Engineer: The target is a gamma-butyrobetaine hydroxylase-like N-terminal domain-containing protein from Pseudomonadota: MCPDKPYEPWPDNIIYEASDRLLVIKFNSGEEFNLPAEYLRVESPSAEVMGHNGKKNIVYGRKFVGITNIEEVGNYAVRLIFDDLHDTGIYTWERLYELGQGYSENWKRYISELDKKGLSREP

The starting nanobody is: DVQLVESGGGLVQAGGSLRLSCAASGFSFRIRVMYWGRQAPGKGREWVSFITGDSDRTAYASSVKGRFTISRDNAKNTLYLQMNNLKPEDTALYYCAKGFTTVPENIDSWGQGTQVTVSS

A model of the two together, with the target as the first chain:
Amino acid sequence: MCPDKPYEPWPDNIIYEASDRLLVIKFNSGEEFNLPAEYLRVESPSAEVMGHNGKKNIVYGRKFVGITNIEEVGNYAVRLIFDDLHDTGIYTWERLYELGQGYSENWKRYISELDKKGLSREP
Amino acid sequence: DVQLVESGGGLVQAGGSLRLSCAASGFSFRIRVMYWGRQAPGKGREWVSFITGDSDRTAYASSVKGRFTISRDNAKNTLYLQMNNLKPEDTALYYCAKGFTTVPENIDSWGQGTQVTVSS
């Protein structure tokens, strides 16, 4: 019997390309994601916590945000430090994989939310 | 508890070869950009080479290009520098380092170094 094992995402390579503001992650699946720093910033767990029922605090004005540092958290995650001084987001390998797979849908949803609230990506 | 331990240095005649090793622990070696740097007597530290976690990209300082080869063994958490056709100006303390970018100014940890001395 072949036991079922859920895919457990594990990075083979992580590089931040500062000129393009892209976090490039290759996973053990062979998949490679190019994740904009803006996308990672607006999907930060801390940014999401600031939002609340009926009066969401959507993160906006981050079109040009960059990552200034990346710190390992154990062997399971990284903490991303952004140049707008946001430094509380811890991204597990699984979360980064989900963000990679969901980029198109999550980004479309984010843009739609900005439009509804009359907000802009521009700082 | 990050450790970077260089070895393989020594005295060699000009035109000779050496292979440096860097044993790594306390971090996720296989996902990191790894570097070799060096510091010659009376000079500042300069970068020598880098290699990405999957070895897809390598780069070299112009002074060593064509003579030095960086490689890694992720199963052994070990970084290597093969140095061929050594010159007296390659005499330096050689350090390995780790980072998440290919920009040398963003290196976050260095080893203690291993001495390479090239005699004429």

How does it sit?

Analyst: All structures and affinity changes here are computed from modelled interfaces, not measured. Numbering runs sequentially along each chain, without an antibody scheme.

In the binder's CDR1, Ile31 rests against target Pro11, Asp12, Ile14 and Trp93, while Ser28 and Arg32 engage target Glu72. CDR2 meets target Asn13, Ile15 and Glu17. In CDR3, Phe100 lies on target Ile14, Ile70 and Glu72, and its backbone hydrogen-bonds to that of target Tyr16.

Engineer: The first round is F27R/I31R/R32Y, all in CDR1. Phe27 grazes target Glu72, Ile31 sits by target Trp93, and Arg32 forms a salt bridge with Glu72. What happens?

Analyst: It comes out ahead in the prediction and is carried forward. Arg27 finds no steady partner, Arg31 touches target Ile14 and Trp93 and takes over the Glu72 salt bridge, and Tyr32 both hydrogen-bonds to that glutamate and leans on it. This round alone cannot apportion the credit.

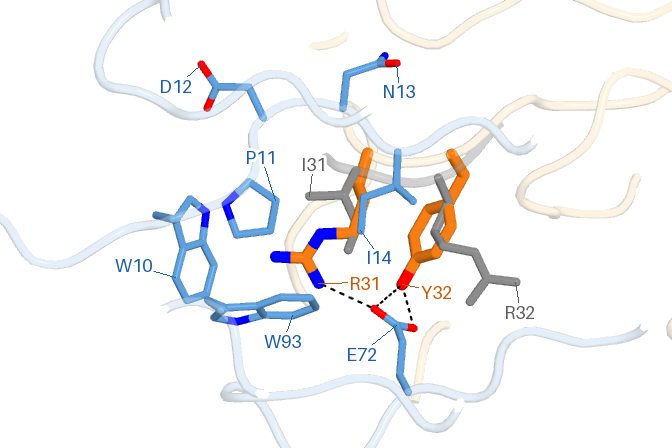
I31R and R32Y near target Ile14, Glu72 and Trp93, with old side chains gray, new ones orange and target residues blue. Here and below, any dashes link polar atoms that lie close in one sampled model; the discussion ignores those that don't recur across predictions.

Engineer: What about R31I, replacing the arginine that reaches target Ile14, Trp93 and Glu72?

Analyst: It is expected to enhance affinity, so the best design so far carries F27R/R32Y. Ile31 nestles against target Pro11, Ile14 and Trp93, and binder Ser28 regains a hydrogen bond to target Glu72. This largely nonpolar patch probably suits a hydrophobic side chain better than a charged one.

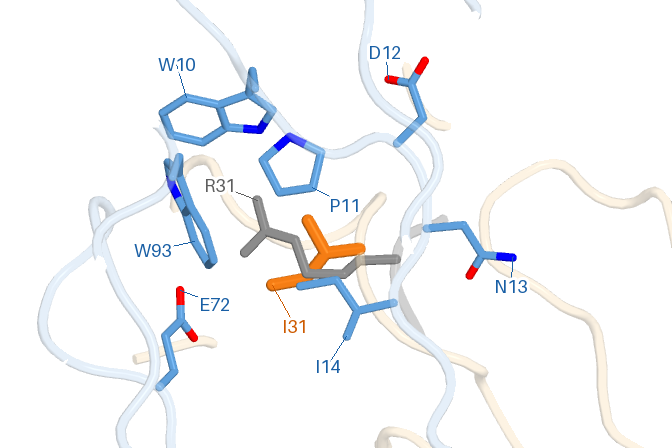
R31I beside target Pro11, Ile14, Glu72 and Trp93.

Engineer: In CDR3, Thr102 rests on target Ile15. How does T102H fare?

Analyst: It comes out behind in the prediction, so Thr102 stays. His102 hydrogen-bonds to target Glu17 but leaves Ile15. A polar bond that competes with water may not repay the lost packing.

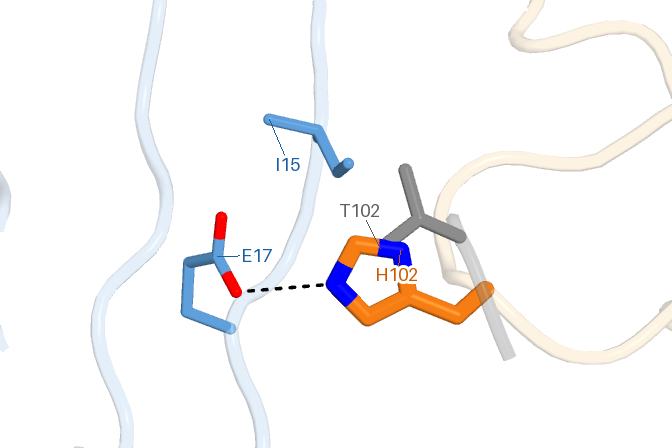
T102H with target Ile15 and Glu17.

Engineer: And R27F/Y32A/T102V? Arg27 now lies against target Trp10 and Asn75, Tyr32 holds target Glu72, and Thr102 meets target Ile15.

Analyst: That set is expected to reduce affinity sharply and is dropped. Val102 keeps the Ile15 contact, but Phe27 only brushes target Glu72, and Ala32 has no steady partner. Removing the tyrosine's ring and hydroxyl is a plausible cause, though the mutations are not separated.

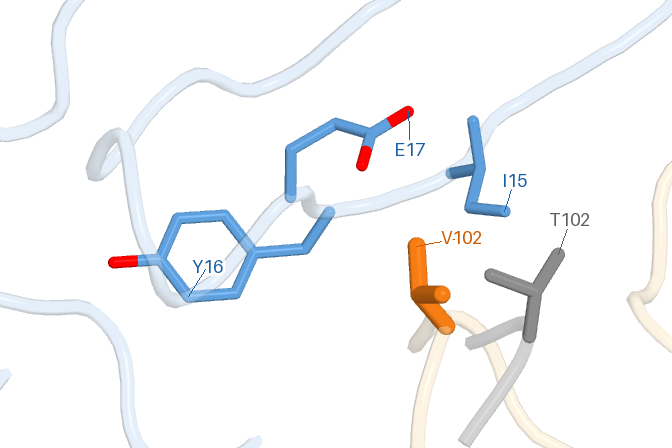
T102V beside target Ile15, Tyr16 and Glu17.

Engineer: R27F/I31F changes that same arginine, plus the isoleucine on target Pro11, Ile14 and Trp93. What is the result?

Analyst: It falls far behind in the prediction, and neither mutation is kept. The nanobody cannot be placed reliably on the target, so there are no trustworthy contacts to explain why.

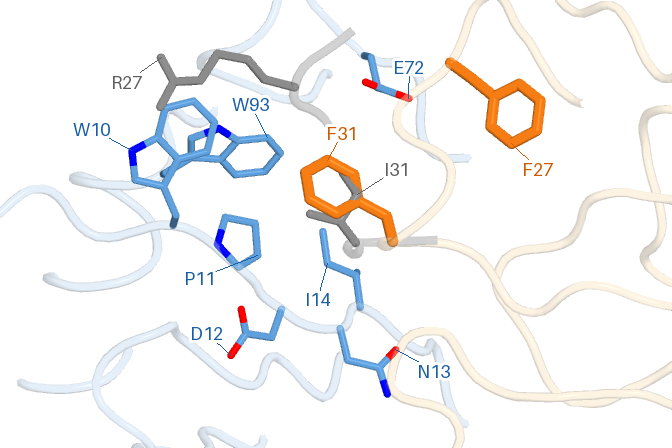
I31F and R27F with target Trp10, Ile14, Glu72 and Trp93.

Engineer: In CDR2, Thr52 touches target Ile15. What does T52Y do?

Analyst: It is expected to reduce affinity, so Thr52 remains. Tyr52 covers target Asn13 as well as Ile15, but binder Ile31 loses its packing against target Ile14, and binder Thr102 comes off Ile15. The larger ring seems to gain its contact at the other loops' expense.

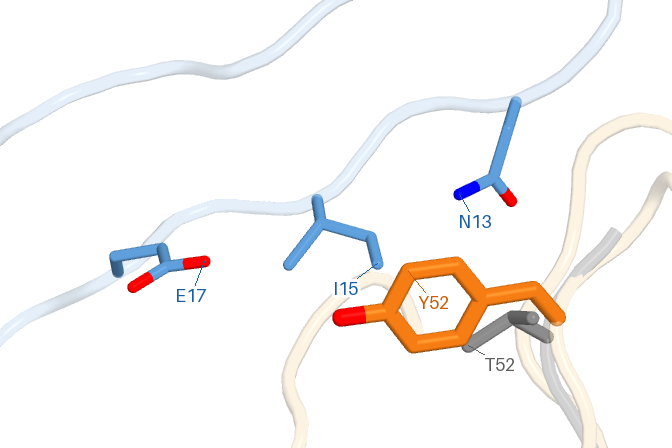
T52Y near target Asn13, Ile15 and Glu17.

Engineer: How about R27F/R30S? Arg27 contacts target Trp10 and Asn75, while Arg30 lies on target Trp10 and forms a salt bridge with target Asp12.

Analyst: The pair comes out ahead in the prediction, making the best design so far R30S/R32Y relative to the start. Both new residues only skim the target. However, binder Ser28 gains a backbone hydrogen bond to target Glu72, and binder Ile31 reaches target Trp10. Shedding the long arginines may let CDR1 settle better, even without the salt bridge.

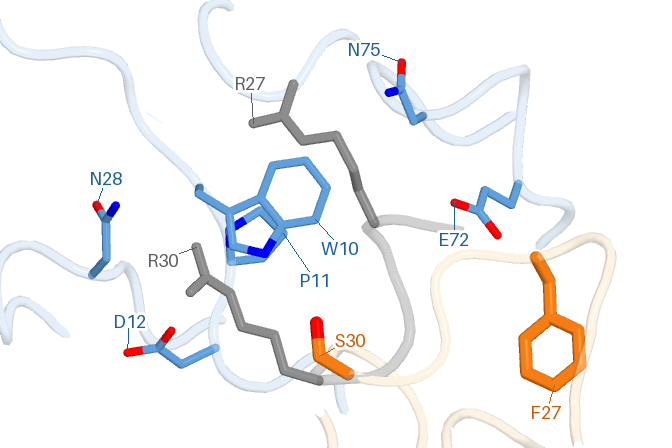
R30S and R27F near target Trp10, Asp12, Glu72 and Asn75.

Engineer: Y32R replaces the tyrosine that leans on and hydrogen-bonds to target Glu72. Where does it land?

Analyst: Far behind in the prediction, so Tyr32 stays. Arg32 makes a salt bridge with Glu72, but the packing there goes, as does binder Ile31's contact with target Trp10. This single mutation suggests that the ring's fit matters more than complementary charge.

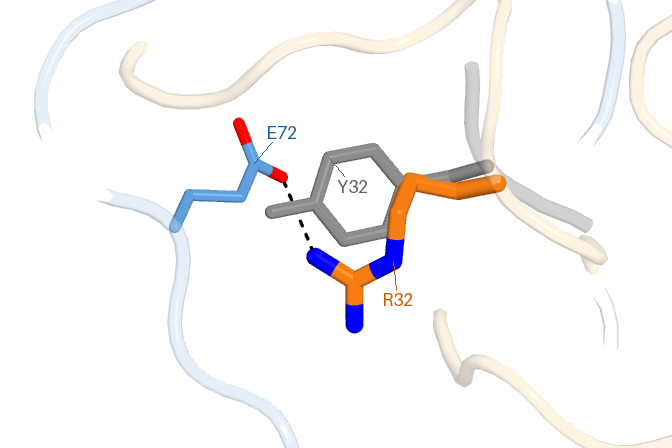
Y32R beside target Glu72.

Engineer: Consider S30Y/I31W/D54S. Ser30 skims target Trp10 and Asp12, and Ile31 touches target Trp10, Pro11, Ile14 and Trp93. Asp54, in CDR2, hydrogen-bonds to target Asn13 and pairs with target Lys26.

Analyst: Predicted affinity is about unchanged, and the best design so far stands. Tyr30 lies on target Trp10 and Pro11, while Trp31 spreads to target Asn13, Glu72 and Val78. Ser54 keeps the Asn13 bonds, and binder Asp56 takes over the Lys26 salt bridge, though close to the like charge of target Glu32. Gains and losses may cancel, and a large ring can evidently be accommodated at position 31 in this combination.

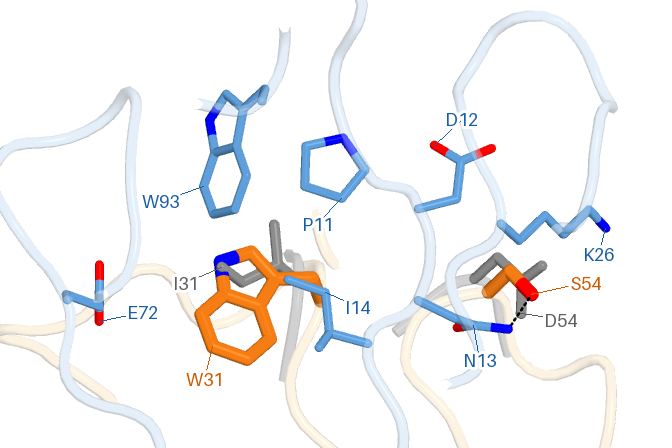
I31W and D54S with target Asn13, Ile14, Lys26 and Trp93.

Engineer: What of S30W/Y32R/F100W? Ser30 is near target Trp10, Tyr32 holds target Glu72, and Phe100 covers target Ile14 and Ile70.

Analyst: It is expected to reduce affinity greatly and is set aside. Trp30 rests on target Trp10, and Trp100 keeps the phenylalanine's contacts while adding a hydrogen bond to the backbone of target Ile70. Arg32 again pairs with Glu72. Y32R was costly alone and could explain the loss, so neither tryptophan can be judged.

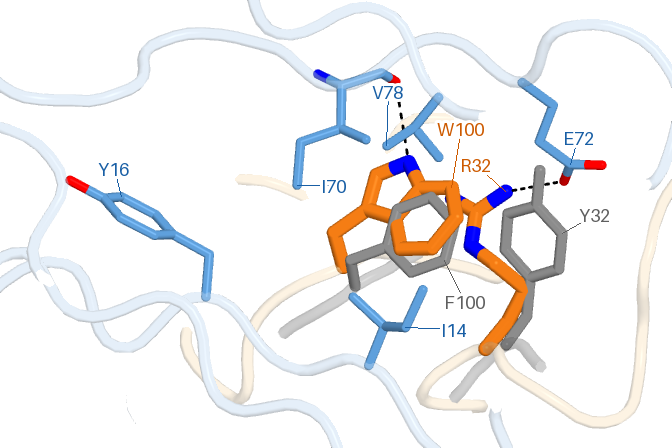
F100W and Y32R near target Ile14, Tyr16, Ile70 and Glu72.

Engineer: And S28H/Y32H/T102I? Ser28 touches target Trp10 and, like Tyr32, hydrogen-bonds to target Glu72. Thr102 sits on target Ile15.

Analyst: This comes out far behind in the prediction and is not kept. His28 retains the backbone bond to Glu72 and His32 still lies against it, but both side-chain hydrogen bonds disappear. Ile102 only grazes target Ile15 and Tyr16. Stripping the hydroxyl partners from the glutamate probably contributes.

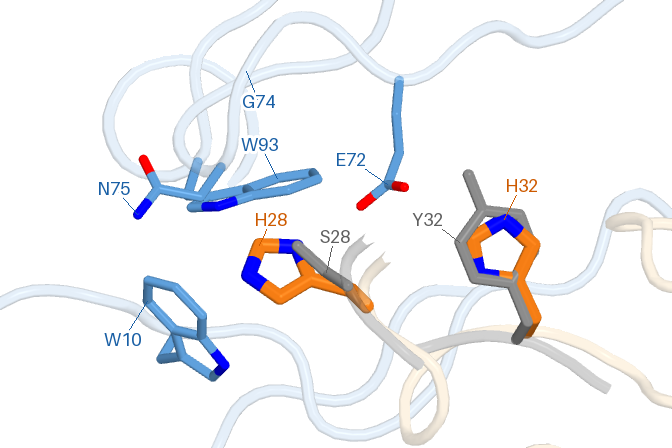
S28H and Y32H beside target Trp10 and Glu72.

Engineer: In CDR1, Val33 rests on target Ile15, and in CDR2, the Gly53 backbone hydrogen-bonds to target Asn13. How does V33L/G53T do?

Analyst: It is expected to reduce affinity by a wide margin, so both originals stay. Leu33 still meets Ile15, and Thr53 touches Asn13 without the backbone bond. CDR3 gains contacts, but binder Ile31 loses target Trp10 and Pro11. The added bulk may tilt the nanobody away from that target loop.

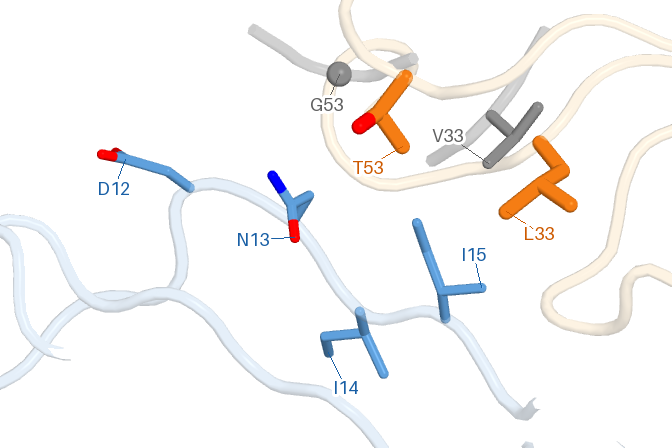
G53T and V33L near target Asn13 and Ile15.

Engineer: F100V changes the residue that covers target Ile14 and Ile70 and bonds to the backbone of target Tyr16. What follows?

Analyst: It lands far behind in the prediction, and Phe100 is retained. No dependable binding arrangement emerges, so any reason is tentative, but valine may be too short to span the two isoleucines.

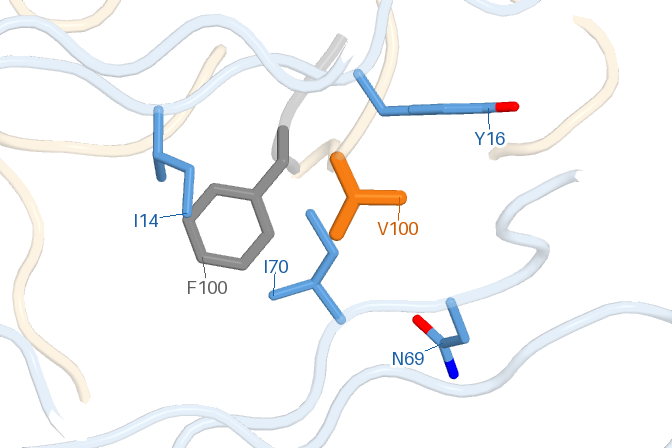
F100V with target Ile14, Tyr16 and Ile70.

Engineer: What about Y32N, at the tyrosine that presses on and hydrogen-bonds to target Glu72?

Analyst: It is expected to reduce affinity steeply, so the tyrosine stays. Asn32 still hydrogen-bonds to Glu72 but no longer packs against it, and binder Ile31 loses target Trp10. A hydrogen bond alone appears insufficient here.

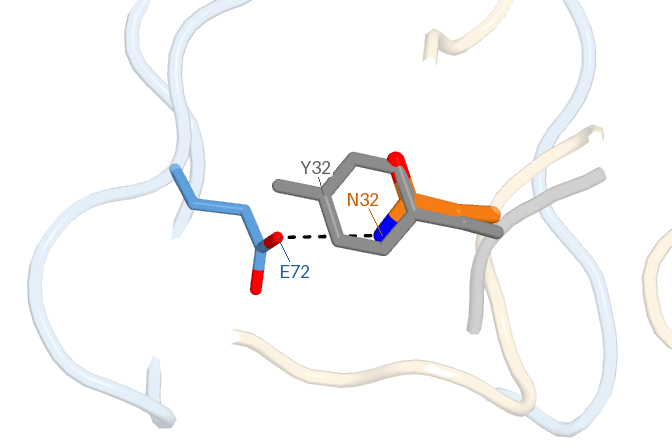
Y32N beside target Glu72.

Engineer: And S30F/V33L/G53S? Ser30 brushes target Trp10 and Asp12, Val33 touches target Ile15, and Gly53 bonds to target Asn13.

Analyst: It comes out far behind in the prediction and is discarded. Phe30 lies on Trp10, Leu33 keeps Ile15, and Ser53 hydrogen-bonds to Asn13 and the Asp12 backbone. Yet binder Ile31 loses target Trp10 and Pro11, just as with V33L/G53T. Enlarging position 33, position 53 or both is the likely problem.

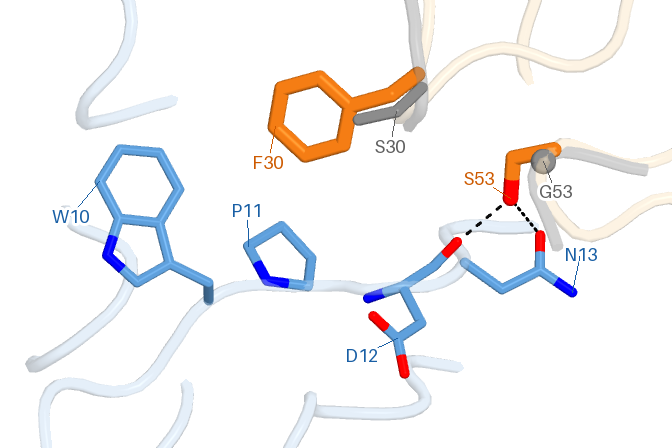
G53S and S30F near target Trp10, Pro11, Asp12 and Asn13.

Engineer: Which design is best overall?

Analyst: The one from the R27F/R30S round, which differs from the start by R30S/R32Y. It comes out far ahead of the start in the prediction, with a confidently modelled interface: DVQLVESGGGLVQAGGSLRLSCAASGFSFSIYVMYWGRQAPGKGREWVSFITGDSDRTAYASSVKGRFTISRDNAKNTLYLQMNNLKPEDTALYYCAKGFTTVPENIDSWGQGTQVTVSS

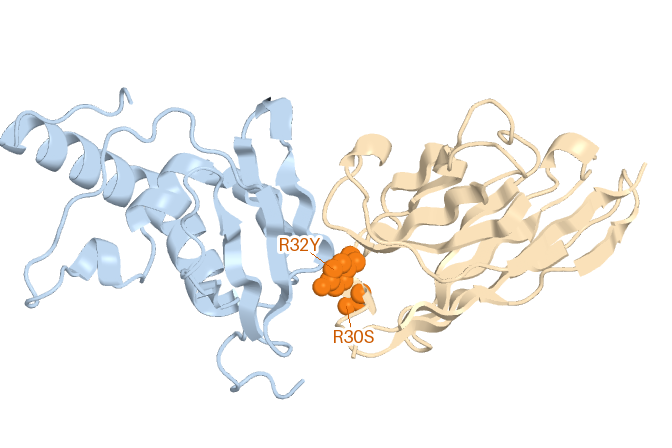
The final complex, with the target pale blue, the binder pale orange and the R30S and R32Y side chains as orange spheres.

Engineer: So what does this target want from a binder?

Analyst: The predictions favor hydrophobic packing bordered by hydrogen bonds. Binder Ile31 fits against target Trp10, Pro11, Ile14 and Trp93, while the aromatic Phe100 spans target Ile14 and Ile70. At target Glu72, they favor binder Tyr32, which offers both a ring and a hydroxyl, supported by Ser28.

Elsewhere they favor compact binder residues: Val33 and Thr102 against target Ile15, Thr52 nearby, and Gly53 beside target Asn13. Binder Asp54 bonds to target Asn13 and Lys26, though it may be replaceable. Phe27 with Ser30 is preferred to arginines at both positions.

They disfavor arginine at binder position 31, arginine or asparagine at 32, tyrosine at 52, valine at 100, histidine at 102, and enlarging 33 and 53 together. An added salt bridge or contact often brings no predicted gain when existing packing is lost along with it.